Mutating a minibinder against N-(5'-phosphoribosyl)anthranilate isomerase

The binder covers a surface of N-(5'-phosphoribosyl)anthranilate isomerase that runs from the target's N-terminus and C-terminal helix, across neighbouring loops, to the end of a helix midway along the chain. Charged side chains lie there beside exposed hydrophobic ones. The target comes from the Terrabacteria group, and the binder is a helical protein of 92 residues.

Target sequence: MTRIKLCGMRRLEDIEVVNELKPDYVGFIFAQKSRRYVRPDQAKQLIQRLAPSIKAVGVFVNDMDAQAVVDIARSCGLGAAQLHKDKGDARVDAIHTLIVKDSKPLTIIRAFSIASAEDVDPVEKSHADLVLVDHGGGGTGESFDWSLIQNLKRDFFLAGGLTPENVGEAIRLTKPLAVDASSSLETDGFKDPQKMRAFVQAVHDTDRELARG

Starting binder: SEREEELEEIERAVDRQRDAVAYVKRFIGRVRFFIREAEAALKKSKDREERAEILQDLRELRQALARKQRQLAAEEAELRRLEAEQRRLRAQ

Folding the sequences together gives this model.
């Protein structure tokens, strides 16, 4: 079954909806310039209210070093840290060293922007526990071509422009471990419960269709 | 149906437990790598204070290894329990 990540949670109302839907992962964004930014103390309060089957994922860009990522993860009760804009695995490796020292689990997800076939080899070789592939951020209307990752041998999270309307095709074409959605689940800048339910339902419907055959 | 929901729930539980086992295995691998690095550093070190630090690191790493090996056994036992439950539900 395809796993589901719903990202950019900021409000108690958001947590109430995800506790009903029970996605596998819920994302909290710690990039201060993001419109979906949540302070660590606020994220802690929200995470404490998550259903126990849901893994809390903290999303970080490259403005925080390994120690800062781990400190926030421990303070908030994150199960995973998702890293963006890394130029290699140096931060991944540093976090793994810190995790060994404190002996507390933290799954590390490294995100990659895919614009061409040559972007795929680093995904295969990453030392991260899990990998996420996202559209290459051109900002020019260029879209992520899902055919670029059809032969990726490693399990991956698929992100970038996923909607209730397109996620079924994305799953059929790429067979990801998980699908991740954020902005498509919003109305007027806030998470919309009906869009969240529609996304989850679309994933489940696709998996049931594929199971038949 | 209620049966389909039970089967989906046990499948998710098995998947989560497989992740837990895999994570602990990777953690053990990293600890073993750091132990080998520390042992190599100890062989090359001649400074008394540096050697004492490496020996302390090795003690901590070996304790972490022992704890994680016990955890792996527990996580593998739980996986076996969940897989048996899944087989029972599928046979109905």
């Amino acid at each position: 079954m395809t796993r589901i990540k719903l990202c950019g949670m900021r409000r108690l109302e958001d947590i109430e909806v995800v506790n009903e839907l029970k996605p596998d992962y819920v994302g909290f964004i710690f990039a201060q310039k993001s419109r979906r930014y949540v302070r660590p103390d606020q994220a802690k309060q929200l995470i404490q209210r998550l259903a126990p089957s849901i893994k809390a994922v903290g999303v970080f860009v490259n403005d925080m070093d390994a120690q800062a990522v781990v400190d926030i993860a421990r303070s908030c009760g994150l199960g995973a840290a998702q890293l963006h804009k890394d130029k290699g695995d140096a931060r991944v490796d540093a976090i793994h060293t810190l995790i060994v020292k404190d002996s507390k689990p933290l799954t590390i997800i490294r995100a990659f922007s895919i614009a061409s076939a040559e972007d795929v080899d680093p995904v295969e070789k990453s030392h991260a526990d899990l990998v996420l592939v996202d559209h290459g951020g051109g900002g020019t209307g260029e879209s992520f071509d899902w055919s670029l990752i059809q032969n990726l041998k490693r399990d991956f999270f698929l992100a970038g422009g996923l909607t209730p309307e397109n996620v079924g095709e994305a799953i059929r074409l790429t067979k990801p471990l998980a699908v991740d959605a954020s902005s498509s689940l919003e109305t007027d800048g806030f998470k919309d419960p009906q869009k969240m339910r529609a996304f989850v339902q679309a994933v489940h419907d696709t998996d049931r269709e594929l199971a038949r055959g | 149906s209620e049966r389909e929901e039970e089967l989906e729930e046990i499948e998710r539980a098995v998947d989560r437990q497989r992740d837990a086992v895999a994570y602990v295995k990777r953690f053990i691998g990293r600890v073993r790598f750091f132990i080998r690095e520390a042992e190599a550093a100890l062989k090359k070190s001649k400074d008394r204070e540096e050697r004492a630090e490496i020996l302390q690191d090795l003690r901590e790493l070996r304790q972490a290894l022992a704890r994680k090996q016990r955890q792996l056994a527990a996580e593998e036992a739980e996986l076996r329990r969940l897989e048996a439950e899944q087989r029972r539900l599928r046979a109905q």

Every structure and outcome here is a computer prediction, with nothing measured in a lab. Each step mutates the parent, meaning the best binder so far, and is judged against it.

Step 1. Tighter or looser binding after F34Y? Result: Neither, really, in the prediction, so the parent stays. On the binder's first helix, F34 rests against target T97 and V100. Tyrosine keeps both contacts and adds a hydrogen bond to T97, which may only repay the cost of taking its hydroxyl out of water.

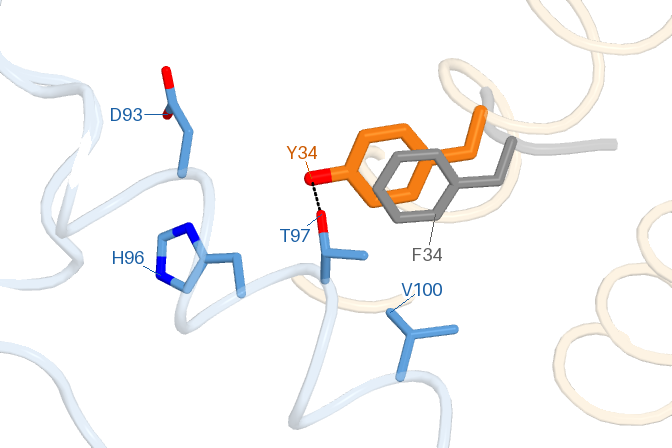
F34Y near target H96, T97 and V100, with the old side chain gray, the new one orange and target residues blue. Here and below, any dashes link polar atoms that lie close in one sampled model; the discussion ignores those that don't recur across predictions.

Step 2. Does D19W favour binding or disfavour it? Result: It is predicted to disfavour it strongly, and is dropped. Binder D19, on the first helix, forms a salt bridge with target R3. With tryptophan there, the binder cannot be reliably placed on the target. Lost charge pairing and added bulk are both plausible causes.

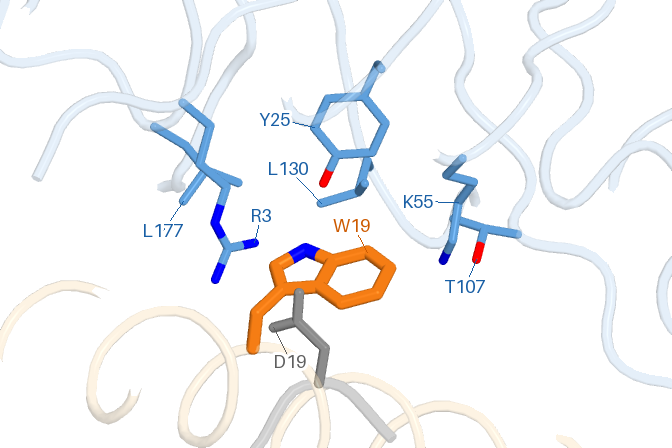
D19W with target residues including R3, Y25 and T107.

Step 3. Following F34V, how does the binder compare with the parent? Result: It is expected to bind comparably, and the parent stays. The smaller valine loses the ring's steady contacts with target T97 and V100, which suggests that they contribute little.

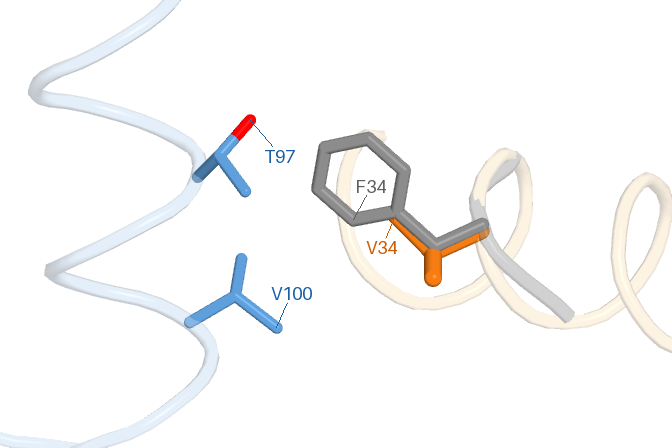
F34V beside target T97 and V100.

Step 4. I need a binder at least as good as the parent. Does R30K clear that bar? Result: No, its predicted binding falls short, so arginine stays. Binder R30, on the first helix, lies against target H96 and forms a salt bridge with target D129. Lysine does both too, so the contacts do not explain the loss. Arginine's broad, flat charged group may simply fit better.

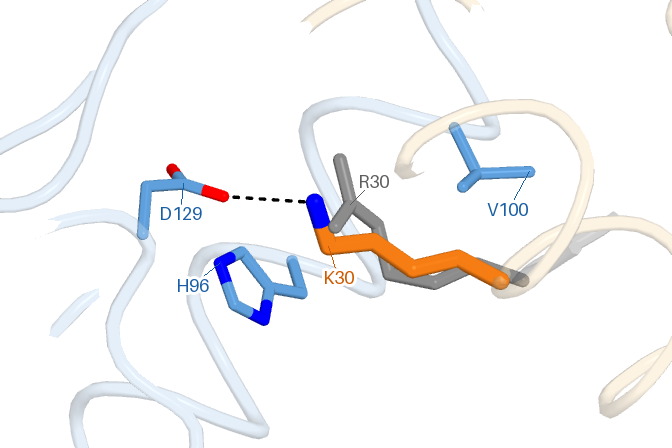
R30K beside target H96, V100 and D129.

Step 5. Is R12W+R30H worth pursuing? Result: No, it is predicted to bind far worse. In the parent's first helix, R12 touches target M1, while R30 engages target H96 and D129. The variant has no dependable bound structure. Losing the charge facing D129 could matter, but the two mutations cannot be judged separately.

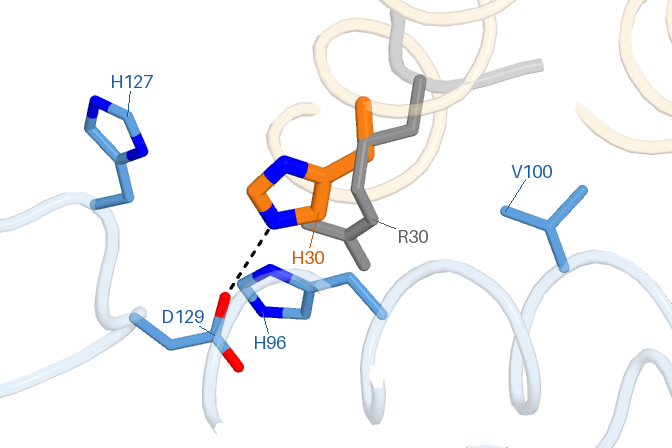
R30H near target H96, H127 and D129.

Step 6. Tighter or looser binding after F27Q? Result: Tighter, as modelled, and this becomes the parent. On the binder's first helix, F27 sat against target I99, V100 and S103, whereas glutamine only grazes the first two. On the second helix, binder D57 and E60 gain salt bridges to target K101, with E60 also nestling against it. Removing the bulky ring may let that helix settle closer.

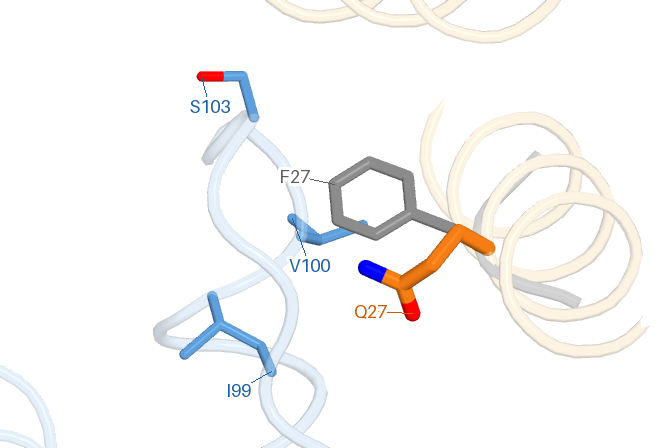
F27Q beside target I99, V100 and S103.

Step 7. Does R30Y favour binding or disfavour it? Result: It heavily disfavours predicted binding and is discarded. Like the parent's arginine, tyrosine leans on target H96 and hydrogen-bonds to it, but the salt bridge to target D129 disappears. Together with the lysine result, this suggests that the site needs both positive charge and arginine's shape.

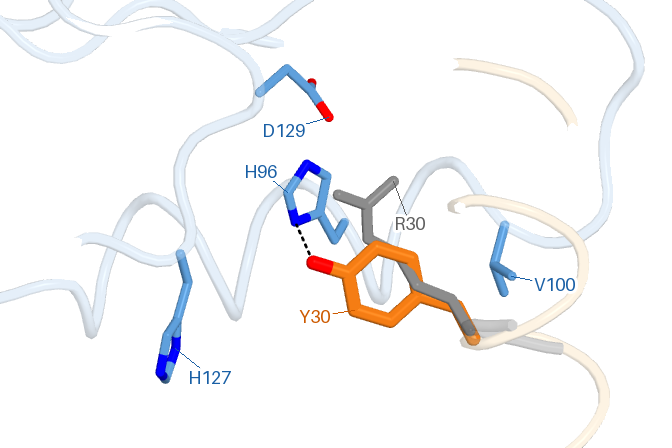
R30Y near target H96, H127 and D129.

Step 8. Following R48G, how does the binder compare with the parent? Result: Its computed binding is comparable, and the parent stays. Neither arginine nor glycine at this second-helix position makes lasting contact with the target, which probably explains the indifference.

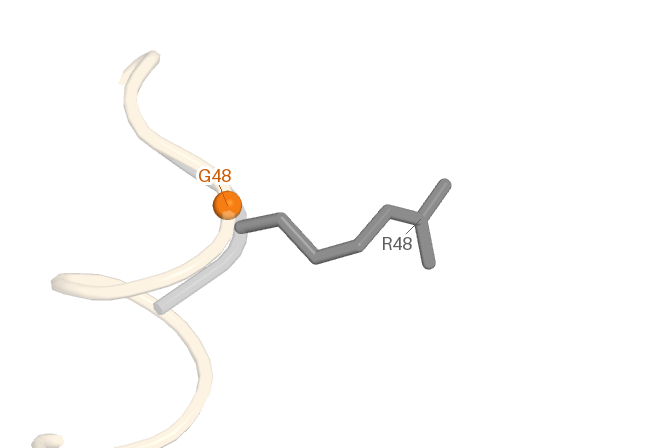
R48G, with no target residue close enough to draw.

Step 9. I need a binder at least as good as the parent. Does K68H clear that bar? Result: Yes, it surpasses it in predicted binding and is carried forward. On the binder's second helix, K68 hydrogen-bonded to the backbone of target V100 and D102. Histidine keeps only the V100 bond, while binder Q27 gains one to the backbone of target I99. The shorter side chain may seat the binder better around the end of this target helix, where backbone carbonyls tend to be available.

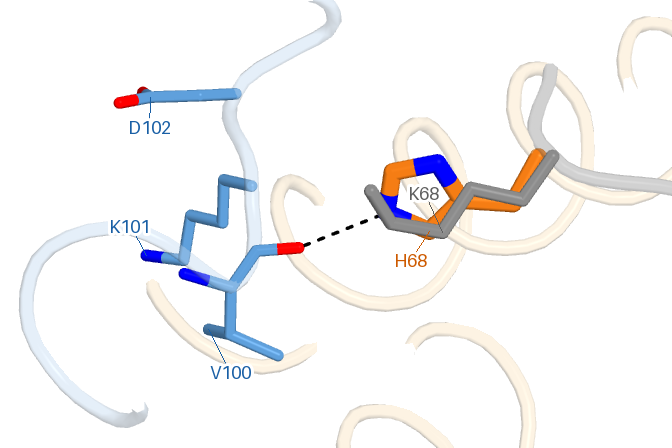
K68H beside target V100, K101 and D102.

Step 10. Is D15N+V31A worth pursuing? Result: Yes, it is predicted to bind better, and both first-helix mutations join the parent. Binder residue 15 loses its negative charge but only skims target R3 in either form. Binder V31 pressed against target V100, which alanine scarcely reaches. Extra room around V100 might help, but the contacts offer no clear explanation, and neither mutation can take the credit alone.

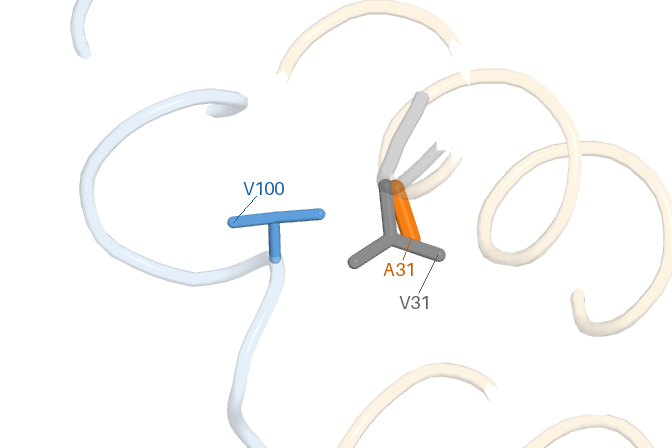
V31A beside target V100.

Step 11. Tighter or looser binding after R26K? Result: Neither, by the prediction, so arginine stays. Binder R26, on the first helix, lies against target D129 and pairs with its charge. Lysine instead hydrogen-bonds to that residue's backbone, apparently an even trade.

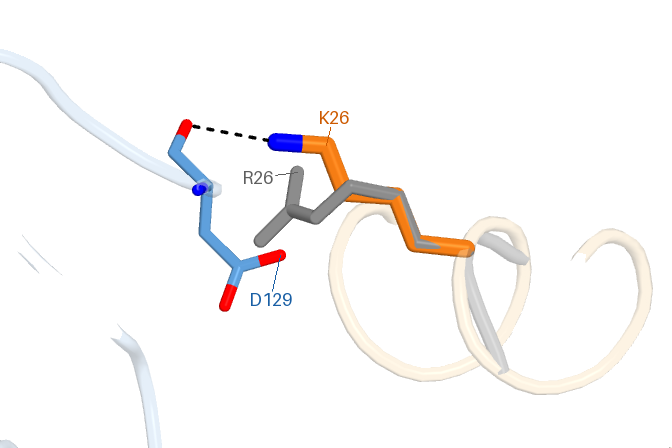
R26K beside target D129.

Step 12. Does F34Y favour binding or disfavour it in the present parent? Result: Neither, it seems from the model, and phenylalanine stays. Tyrosine retains the contacts with target T97 and V100, reaches target H96, and hydrogen-bonds to both the side chain and backbone of T97. As in step 1, extra contacts here bring no evident benefit.

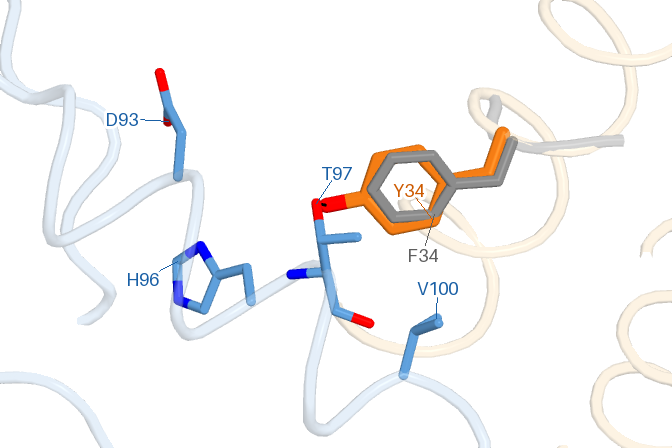
F34Y near target D93, H96, T97 and V100.

Step 13. Following F34N+H68I, how does the binder compare with the parent? Result: It is predicted to bind far worse and is dropped. Binder N34 hardly reaches target T97 and V100. Binder I68, whose side chain cannot hydrogen-bond, loses the link to the V100 backbone and merely brushes target V100 and S103. Binder Q27 also loses its bond to target I99, and binder R16 and E60 no longer nestle against target S53 and K101, respectively, although binder Y23 gains contact with target D129. The earlier tolerance at position 34 makes H68I the likelier cause, but it is not tested alone.

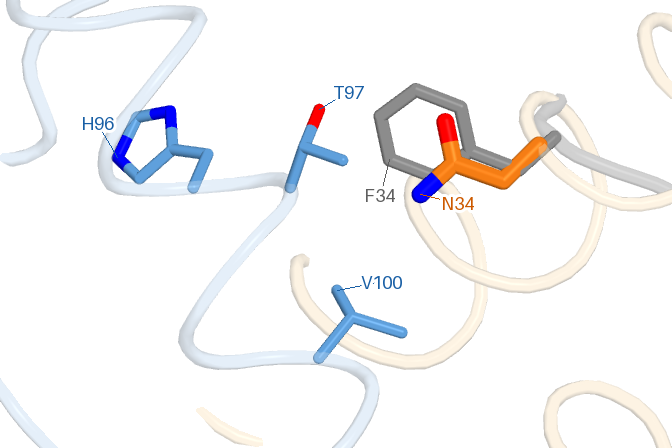
F34N beside target H96, T97 and V100.

Step 14. I need a binder at least as good as the parent. Does R26Y+H68Y clear that bar? Result: No, its expected binding falls far short. The parent's R26 pairs with target D129 and its H68 bonds to the backbone of target V100, whereas the variant finds no convincing placement. Either tyrosine might crowd the interface or disrupt a polar contact.

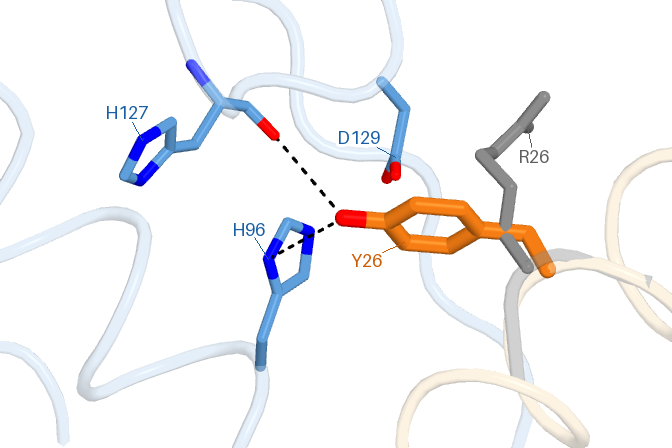
R26Y near target H96, H127 and D129.

Step 15. Is E8Y+F34T worth pursuing? Result: Not for binding, which is predicted to be about unchanged, so the parent stays. Early in the first helix, binder E8 touches target M1 and forms a salt bridge with target R208. Tyrosine instead lies against target H204 and hydrogen-bonds to it. Binder T34 keeps only a glancing contact with target V100, while binder R12 gains a salt bridge to target D24 and a hydrogen bond to the backbone of target K22. Gains and losses may cancel.

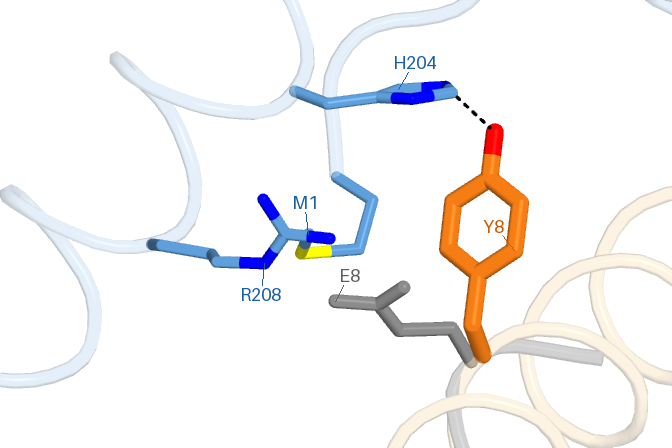
E8Y beside target M1, H204 and R208.

Step 16. Tighter or looser binding after E8A+R16E? Result: Looser, as computed, and the pair is dropped. Alanine gives up binder E8's contacts with target M1 and R208. Further along the first helix, the charge reversal at position 16 leaves little of the contact with target S53, and binder R12 also slips off target M1. Unlike in step 15, nothing appears to offset the losses, though either mutation could be responsible.

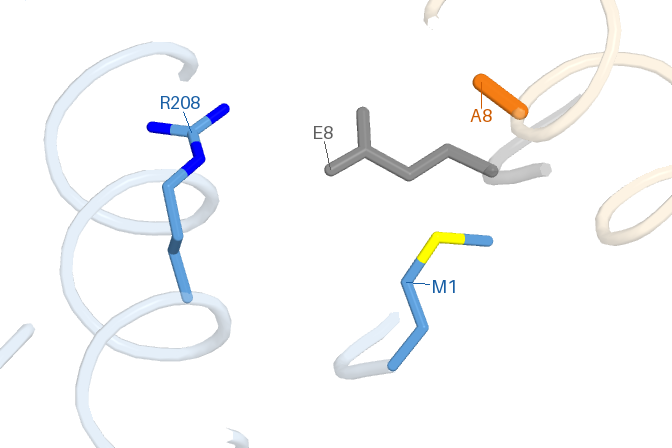
E8A beside target M1 and R208.

Step 17. Does L61D favour binding or disfavour it? Result: It sharply disfavours modelled binding, so leucine stays. Binder L61, on the second helix, rests against target K101, and the variant yields no trustworthy bound arrangement. Although aspartate could in principle pair with lysine, this spot probably needs a hydrophobic side chain, either to cushion the lysine's carbon chain or to support the binder's own fold.

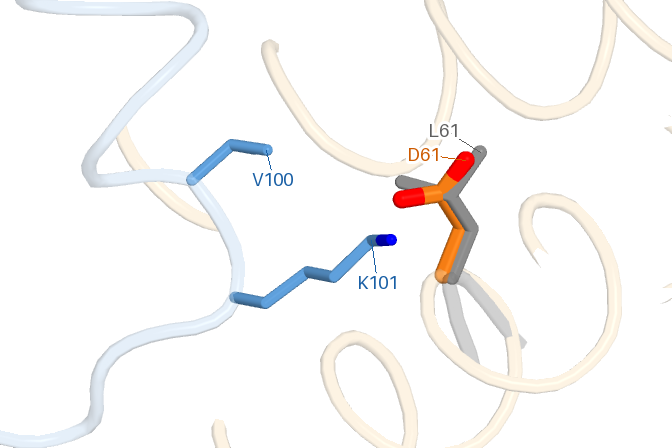
L61D laid onto the earlier design's pose, beside target V100 and K101.

Step 18. Following E11Q, how does the binder compare with the parent? Result: It is predicted to bind comparably, and the parent stays. Binder E11, on the first helix, touches target M1 and hydrogen-bonds to its backbone. Glutamine keeps the touch without the bond, suggesting that neither the bond nor the charge is essential.

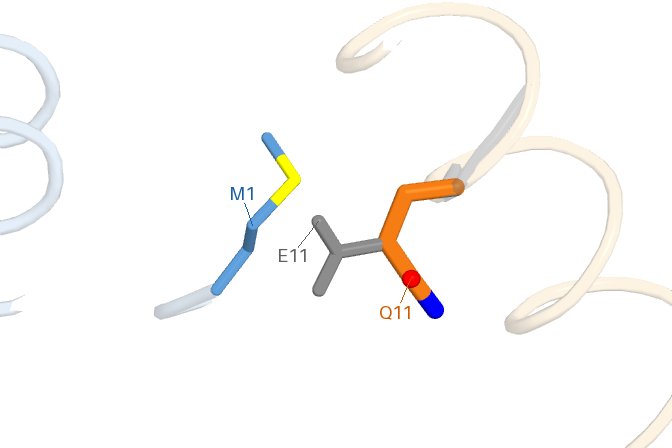
E11Q beside target M1.

The best design overall comes from step 10 and carries D15N+F27Q+V31A+K68H. It is predicted to bind far better than the start, with a confidently modelled interface.

Final binder: SEREEELEEIERAVNRQRDAVAYVKRQIGRARFFIREAEAALKKSKDREERAEILQDLRELRQALARHQRQLAAEEAELRRLEAEQRRLRAQ

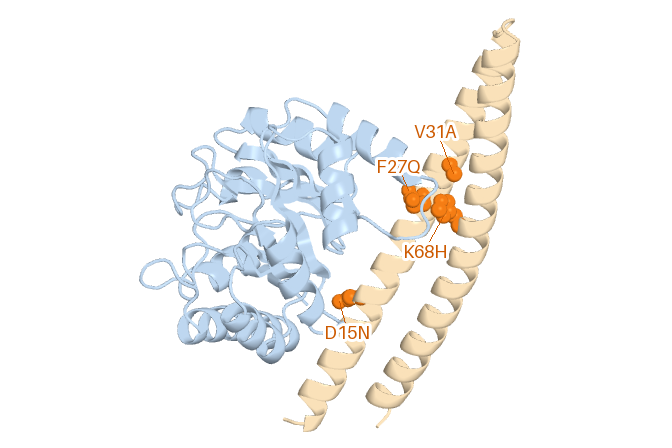
The whole final complex, with the target pale blue, the binder pale orange and side chains that differ from the start as orange spheres.

What does this target want from a binder? The predictions favour arginine at binder position 30, facing target H96 and D129, and keeping aspartate at 19, opposite target R3. Around target I99 and V100, they favour moderately sized side chains that hydrogen-bond to the backbone, namely binder Q27 and H68. Target K101 is met by the binder's hydrophobic L61 and acidic D57 and E60, though those acids are never varied. Binder N15 and A31 are favoured as a pair, while position 34 tolerates tyrosine or valine, 26 lysine and 11 glutamine.

The predictions argue against replacing binder R30, putting tryptophan at 19 or an acid at 61, and stripping the contacts at 8 and 16 together. Isoleucine and tyrosine at 68 also deserve caution, although each appears only alongside another mutation.